User: The target is a sigma-70 family RNA polymerase sigma factor from Actinomycetota.

Target sequence: MKAWQGVLDTLVRERRSRLVGYAYLLAGDRPTAEDLVHDAIIRTFTRARRLDDVNRAEAYVRRTILTQFLNRKSSQEVARSKQHLLIERDAAPADEHAGEHDAVVLALRELPARQRACVVLRHVEELTTAETAARMGVSEGAVKRYLHDAVAHLRESLGDLRLTDEGRESIAVTAPRRGGR

Starting minibinder: DILEQFEAYLSLLKSYLKYGLMTDERYESFAKVFKEYAKYFKENKIKLSEEEKEALKEIYREMKKYLKEYERRR

The two are predicted to dock like this:
């Protein structure tokens, strides 16, 4: 068994689930997220076989997921321009019964793709502004602008949502509880 | 490189089977890849070195084996 095959096997065993979680924050639906992960793993182990460390392989897969996500949204935007009067059905089917646990994901889905990517990279992956810019292929100024606009949108959206105490609840703390819950 | 791509697909297929991650949809995706590579091999075998031919034949045999194994279980 070649070393890269062992790294791939370990990645699938130990890291695939969190890679799907990461892709889900970007894509907003599980089928798309799983496709992004599947394709990213194939691309990673076709092009970067010298990766003998599962952490480096995971980092490469995460970068590839982001690139594929942004490329898909760019292609959808071009196709919509050429079809100009026809509104396509949403590219990411809504799954309403899964959405009630994912208020953050629902709020992220309201962001344009680049703003959403910036939020995920800065606040979930904890990359610096410079690292985020490099990963996305944009300027640091663009990243700062995307984040500023995204924070304003997310504050409005999350401020309107009610969450459980076990989630990211901040506004429900002001609601009546106990005997008057 | 087609050989590297085919090797990556085989390795992913093996891991998906090993960890119970195969679905009928994923099986159909792998089966499509298998058919595309079988076609590629038939169309290009005169152009391939003997080493490339042997490597592709081995990958093809293994991929067929694992796909057939899933078919028996579903």
């Amino acid at each position: 068994m070649k070393a890269w095959q062992g790294v791939l096997d370990t990645l699938v065993r130990e890291r695939r689930s969190r890679l799907v979680g990461y892709a889900y924050l970007l894509a907003g639906d599980r089928p798309t997220a799983e496709d992004l992960v599947h394709d990213a793993i194939i691309r990673t182990f076709t092009r970067a076989r010298r990766l003998d460390d599962v952490n480096r392989a995971e980092a490469y897969v995460r970068r590839t997921i982001l690139t594929q996500f942004l490329n898909r949204k760019s292609s959808q935007e071009v196709a919509r321009s050429k079809q100009h009067l026809l509104i396509e059905r949403d590219a990411a089917p809504a799954d309403e019964h899964a959405g009630e646990h994912d208020a953050v994901v629902l709020a992220l889905r309201e962001l344009p793709a680049r703003q959403r990517a910036c939020v995920v990279l800065r606040h979930v992956e904890e990359l610096t502004t410079a690292e985020t810019a490099a990963r996305m292929g944009v300027s640091e100024g663009a990243v700062k602008r995307y984040l500023h606009d995204a924070v304003a949108h997310l504050r409005e959206s999350l401020g309107d949502l009610r969450l459980t105490d076990e989630g990211r609840e901040s506004i429900a703390v002001t609601a009546p509880r106990r005997g008057g819950r | 490189d087609i050989l590297e791509q085919f090797e990556a697909y085989l390795s992913l297929l093996k891991s998906y089977l090993k960890y119970g991650l195969m679905t009928d949809e994923r099986y159909e995706s792998f089966a499509k890849v298998f058919k595309e590579y079988a076609k590629y091999f038939k169309e290009n075998k005169i152009k391939l070195s003997e080493e490339e031919k042997e490597a592709l034949k081995e990958i093809y045999r293994e991929m067929k084996k694992y796909l057939k194994e899933y078919e028996r279980r579903r």

Expert: All structures here are predicted, and the binding outcomes are computed from them rather than measured.

User: Is it correct to say that E7L+L12N+Y19Q+L21E outperforms the starting design?

Expert: Incorrect; it is predicted to bind far worse, with no reliable placement on the target. Originally, binder Leu12 rests against target His38, Ile41 and Ile42, and binder Glu7 forms salt bridges with target Lys2 and Arg49. Binder Tyr19 hydrogen-bonds to target Asp9 and Arg13, while binder Leu21 is peripheral. Hydrophobic and polar contacts are altered together, so no single change takes the blame.

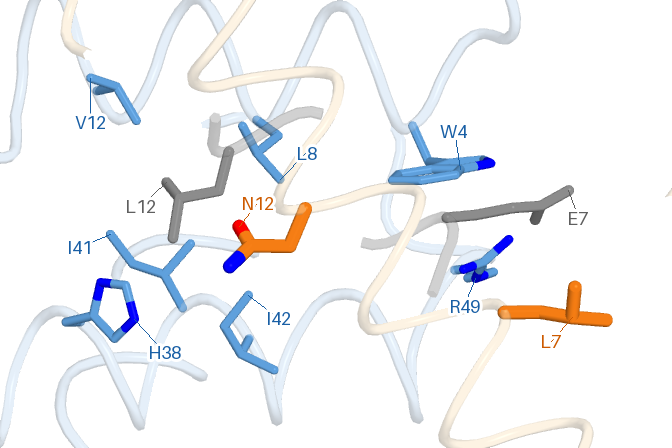
L12N and E7L overlaid on the starting pose, with old side chains gray, new ones orange, and target residues including Trp4, Ile41 and Ile42 blue. Only one of the repeated predictions is pictured each time, with dashes for its possible hydrogen bonds; a bond that most other predictions lack is treated as absent in the text.

User: True or false: with E7W, the binder no longer binds as well as the running best.

Expert: True, it is predicted to bind less well. Tryptophan still touches target Trp4 but cannot replace the salt bridges to target Lys2 and Arg49. Binder Glu4 also loses hold of that arginine. Negative charge appears more useful here than aromatic bulk.

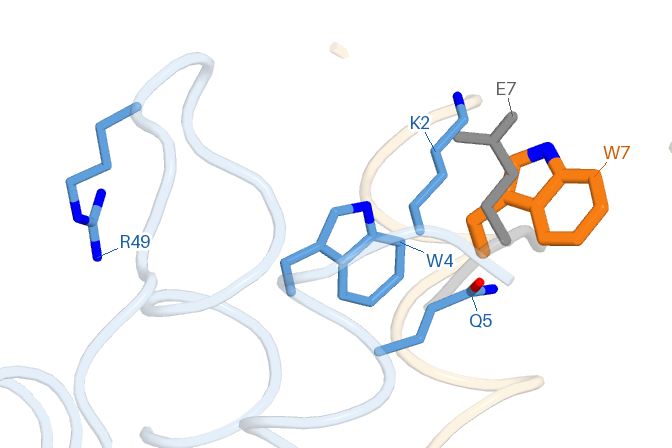
E7W beside target Lys2, Trp4 and Arg49.

User: Does Q5F favour binding or disfavour it?

Expert: It disfavours predicted binding. Binder Gln5 only grazes target Thr46 and Arg49, whereas phenylalanine settles against target Ile42. Target His38 switches its hydrogen bond from binder Tyr16 to Tyr9. These contacts don't clearly explain the decline.

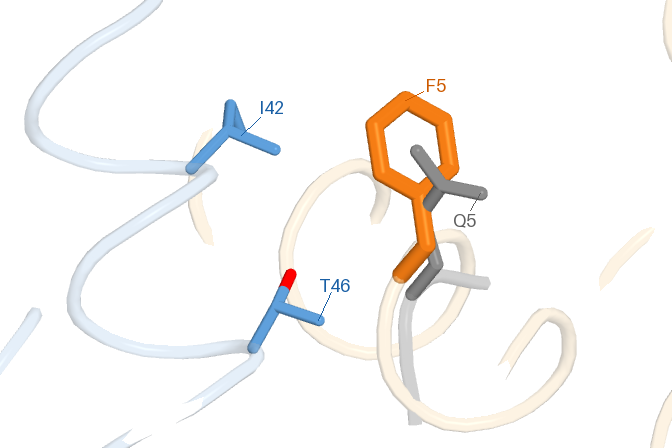
Q5F near target Ile42 and Thr46.

User: Any binding benefit from E4N?

Expert: Yes, a predicted benefit, and this becomes the running best. Early in the binder's first helix, asparagine keeps glutamate's packing and backbone hydrogen bond with target Arg49. It adds another hydrogen bond to that arginine and contact with target Thr46. The shorter, neutral amide seems to fit better, although binder Tyr16 loses its hydrogen bond to target His38.

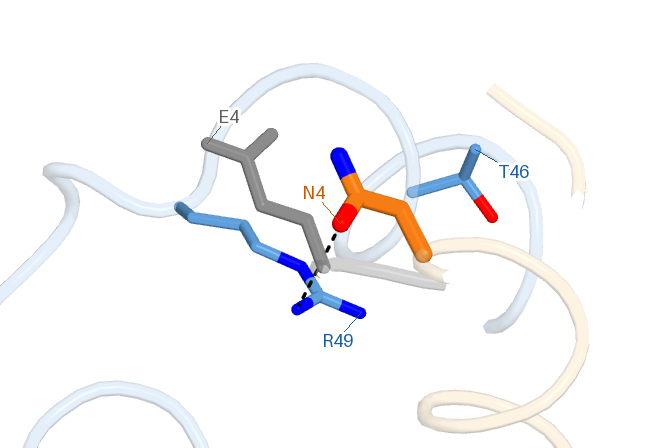
E4N beside target Thr46 and Arg49.

User: Classify the effect of L12I+Y19Q+E25M+E36Q on affinity: enhancing, neutral or detrimental?

Expert: Strongly detrimental, as modelled. Binder Ile12 still meets target Ile41 and Ile42 but trades His38 for Leu8. Binder Gln19 lacks tyrosine's hydrogen bonds to target Asp9 and Arg13, and binder Asn4 loses its own to target Arg49. Binder positions 25 and 36 make no lasting contact before or after, so suspicion falls on 12 and 19, though neither is isolated.

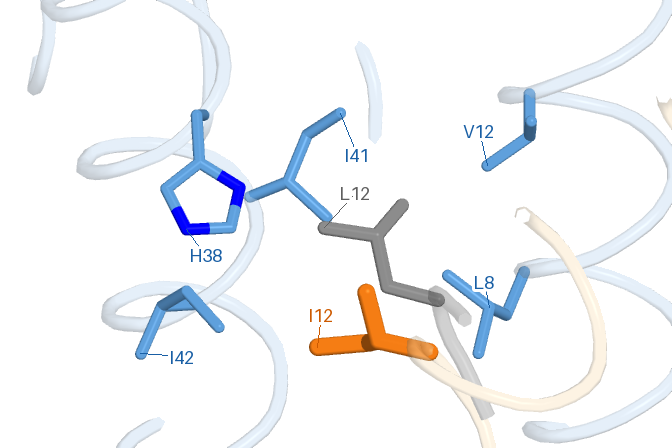
L12I among target Leu8, His38, Ile41 and Ile42.

User: Is it correct that S15N outperforms the running best?

Expert: Incorrect; predicted binding falls sharply. Binder Ser15, in the first helix, hydrogen-bonds to target Asp9 while touching Val12. Asparagine keeps only the valine contact, and binder Ser11 comes away from target Leu8. The larger side chain probably fits this close approach poorly, despite being polar.

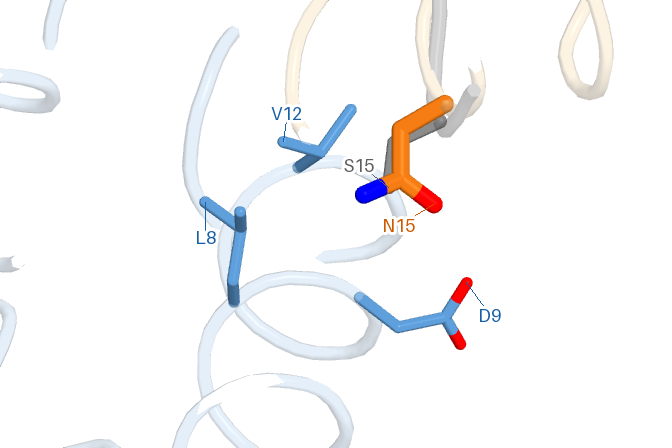
S15N near target Leu8, Asp9 and Val12.

User: True or false: with S29D, the binder falls behind the running best.

Expert: False; it is expected to bind about as well, and the change is not kept. Binder Ser29, in the second helix, has no stable contact, while aspartate sits near the similarly charged target Asp35. Binder Tyr16 regains its hydrogen bond to target His38, but binder Tyr19 loses one to target Arg13. Binder Arg26 leaves both an attraction to target Glu34 and a repulsion from Arg16. These effects may cancel.

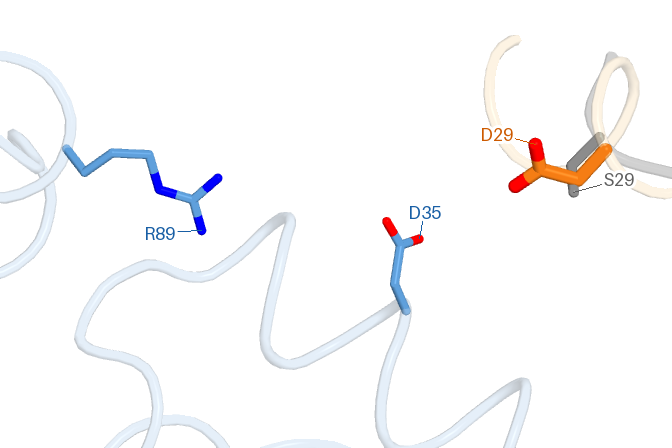
S29D with target Asp35 and Arg89.

User: Does D1S+E25R+R26P+Y37V favour binding or disfavour it?

Expert: It favours predicted binding, and all four changes join E4N in the running best. Where binder Glu25 had no stable partner, Arg25 lies against target Pro31 and forms a salt bridge with Asp35. Binder Pro26 gives up arginine's bridge to target Glu34 but also its repulsion from Arg16. Binder Ser29 gains a hydrogen bond to target His38, while binder positions 1 and 37 still make little or no contact. Better charge matching is plausible, but the credit belongs to the group.

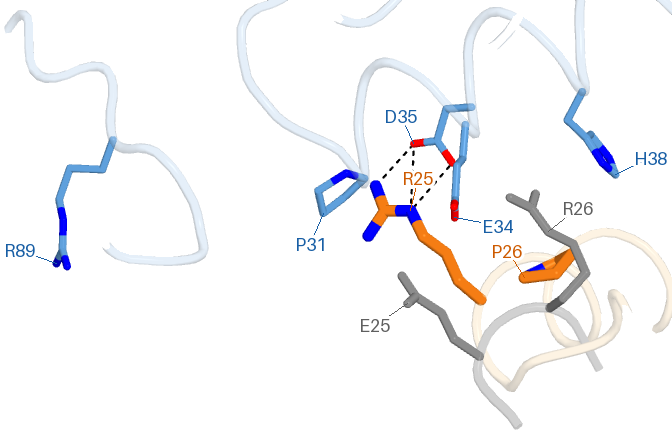
R26P and E25R near target Pro31, Glu34, Asp35 and His38.

User: Any binding benefit from N4T+S15A+Y19W+R25Y?

Expert: None; it is a predicted liability. Binder Trp19 preserves tyrosine's contacts, but the other changes each remove a polar interaction. Binder Thr4 keeps only the backbone hydrogen bond and packing with target Arg49, and binder Ala15 cannot hydrogen-bond to target Asp9. Binder Tyr25 exchanges the salt bridge to target Asp35 for contact with His38. Any of these losses could contribute.

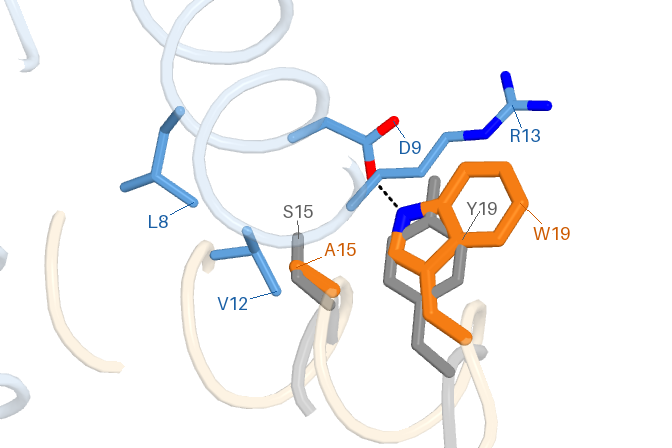
Y19W and S15A beside target Asp9, Val12 and Arg13.

User: How would you classify L12Q: enhancing, neutral or detrimental?

Expert: Severely detrimental to predicted affinity, leaving no dependable bound structure. Binder Leu12, midway along the first helix, covers target His38, Ile41 and Ile42. This lone change suggests that the largely hydrophobic patch needs a nonpolar partner, since burying an amide without hydrogen bonds is costly.

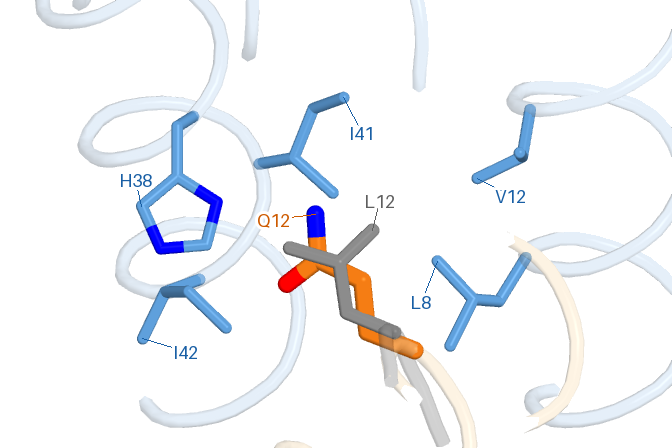
L12Q with target His38, Ile41 and Ile42.

User: Is it correct to say that A8R beats the running best?

Expert: Incorrect; it is predicted to underperform badly. Binder Ala8 sits against target Phe45. Arginine reaches target Trp4 and Thr46 and hydrogen-bonds to the backbone of Phe45 and Ala48. However, binder Asn4 loses its packing on target Thr46 and Arg49, along with its backbone hydrogen bond. The long side chain seems to gain contacts by crowding out a valuable neighbour.

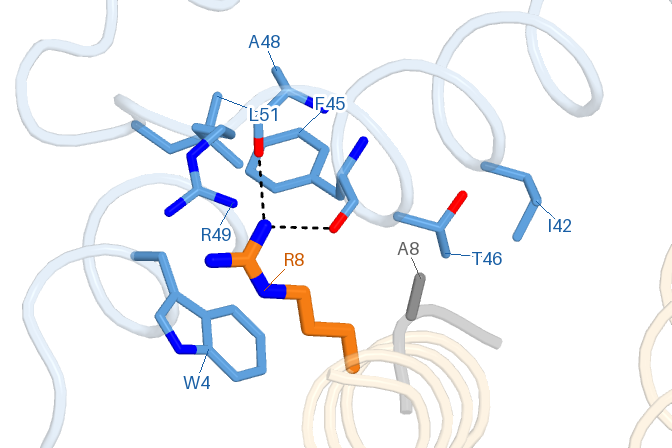
A8R among target Trp4, Phe45, Thr46, Ala48 and Arg49.

User: True or false: E7I+Y16S+R25I+F30M binds less well than the running best.

Expert: True, far less well in the prediction, which finds no convincing docking position. The changes remove the charges that link binder Glu7 to target Lys2 and Arg49, and binder Arg25 to target Asp35. They also remove the rings of binder Tyr16, against target Val12 and Arg16, and binder Phe30, against target His38. Their separate costs are unknown.

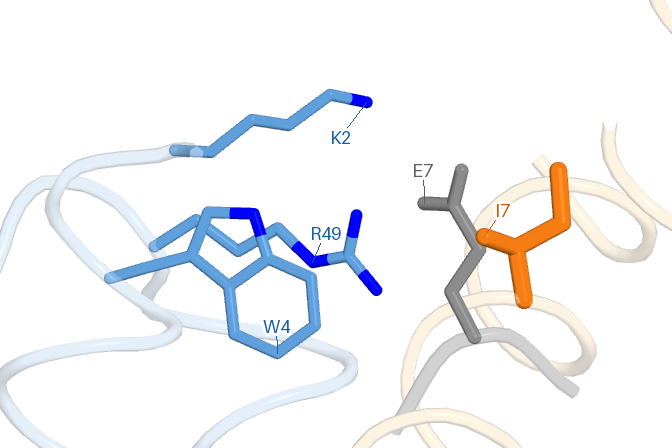
E7I overlaid on the running best's pose, near target Lys2, Trp4 and Arg49.

User: Does F30H favour binding or disfavour it?

Expert: Neither, it seems; predicted binding is similar, so binder Phe30 stays. Histidine replaces packing against target His38 with a hydrogen bond to it. Binder Ser29 loses its own bond to that residue, while binder Tyr16 gains contact there. Either ring appears acceptable.

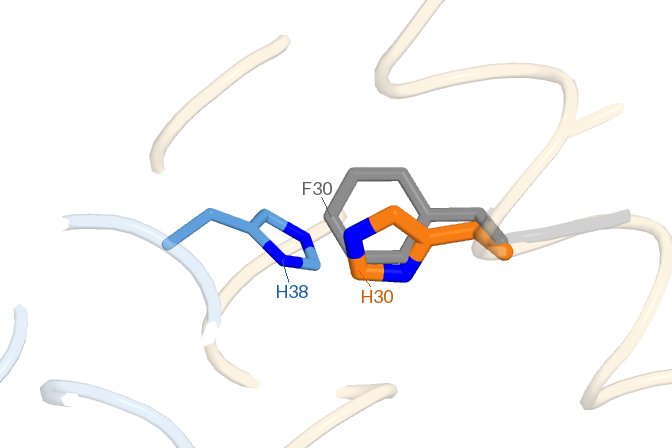
F30H beside target His38.

User: Any binding benefit from A8P+S11T+Y19Q+R25E?

Expert: None; it is a large predicted liability, and the binder shifts position. Binder Pro8 and Thr11 retain and extend the earlier packing, though proline may strain the helix. Binder Gln19 loses the hydrogen bond to target Asp9, and binder Glu25 reverses the charge that paired with target Asp35. Several causes are plausible.

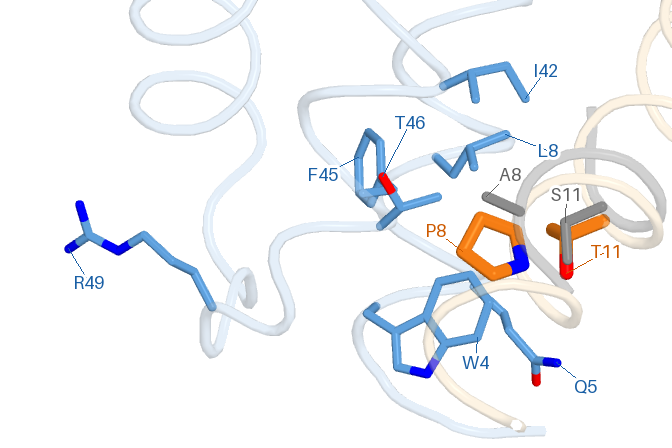
A8P and S11T near target Trp4, Gln5, Leu8 and Phe45.

User: Classify the effect of A8S on affinity: enhancing, neutral or detrimental?

Expert: Neutral, as computed, so binder Ala8 stays. Serine trades contact with target Phe45 for Ile42, and hydrogen-bonds to target Thr46, Arg49 and the Phe45 backbone. Those bonds may only repay the cost of taking a hydroxyl out of water. Compared with arginine, this suggests that small size matters most here.

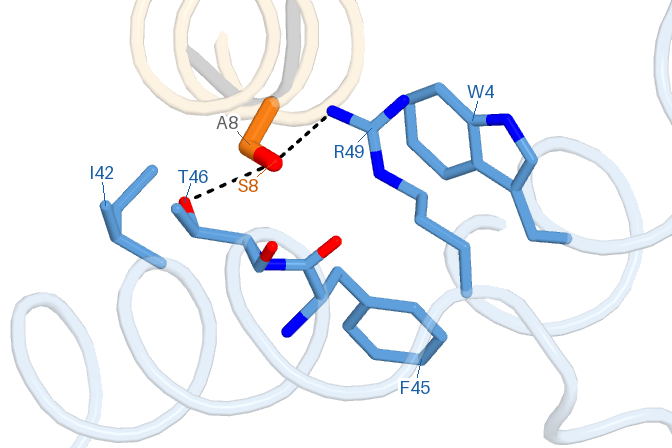
A8S among target Ile42, Phe45, Thr46 and Arg49.

User: Is it correct that S11L+S15H+Y16H+F30I outperforms the running best?

Expert: Incorrect; modelled binding is far worse, and the binder's placement is uncertain. Binder Ser11 normally lies against target Trp4 and Leu8, and binder Ser15 against target Asp9 and Val12. Enlarging both could push the helices apart, although replacing binder Tyr16 and Phe30 may also matter.

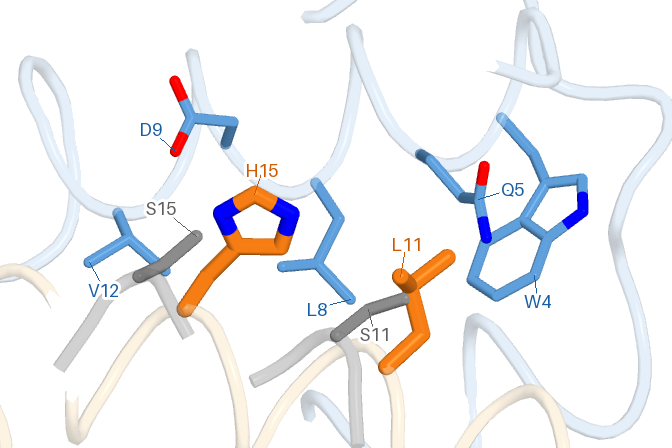
S15H and S11L overlaid on the running best's pose, beside target Trp4, Leu8, Asp9 and Val12.

User: True or false: with E7Q+Y16F+Y19F+S29A, the binder no longer matches the running best.

Expert: True; it is predicted to bind much less well, and no trustworthy complex emerges. The side chains keep similar shapes, but binder Glu7 loses its charge. Binder Tyr16, Tyr19 and Ser29, which hydrogen-bonded to target Arg16, Asp9 and His38 respectively, lose their hydroxyls. These polar groups seem to matter collectively.

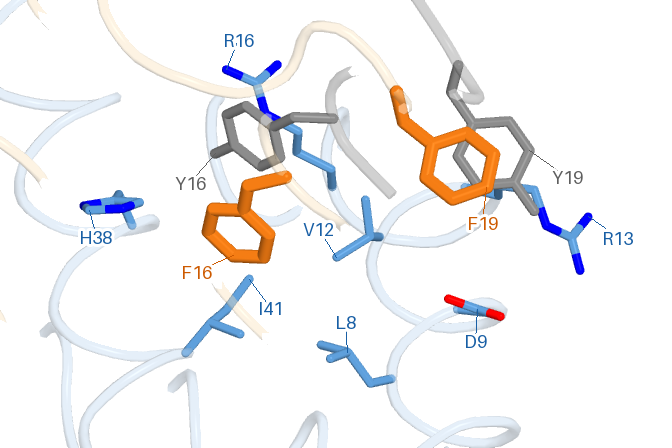
Y16F and Y19F with target Asp9, Val12, Arg13 and Arg16.

User: Which design is best overall?

Expert: The one carrying D1S+E4N+E25R+R26P+Y37V. It is predicted to bind far better than the start, with a confidently modelled interface.

Its sequence: SILNQFEAYLSLLKSYLKYGLMTDRPYESFAKVFKEVAKYFKENKIKLSEEEKEALKEIYREMKKYLKEYERRR

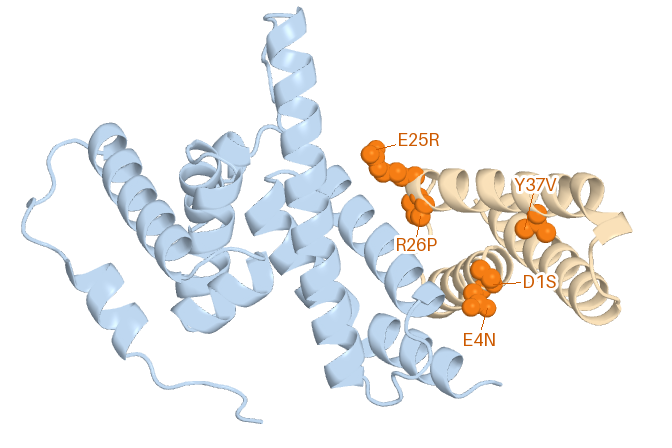
The final complex, with the target pale blue, the binder pale orange and side chains that differ from the start as orange spheres.

User: What does this target want from a binder?

Expert: The predictions favour a first helix with a hydrophobic centre, binder Leu12, against target His38, Ile41 and Ile42. Around it they favour small binder residues: alanine or serine at 8, serine at 15 and, less certainly, serine at 11.

Polar contacts flank that centre. Binder Asn4 meets target Thr46 and Arg49, and binder Glu7 pairs with target Lys2 and Arg49. Further along, binder Tyr16 engages target Arg16, while binder Lys18 and Tyr19 engage target Asp9. On the second helix, binder Arg25 complements target Asp35, and phenylalanine or histidine at binder position 30 suits target His38. Support for the two tyrosines and Arg25 comes only from combined changes, and Lys18 is never varied.

The predictions argue against a polar residue at binder position 12, bulk at 8 or 15, large aromatics at 5 or 7, and stripping several charges or hydroxyls from the interface at once.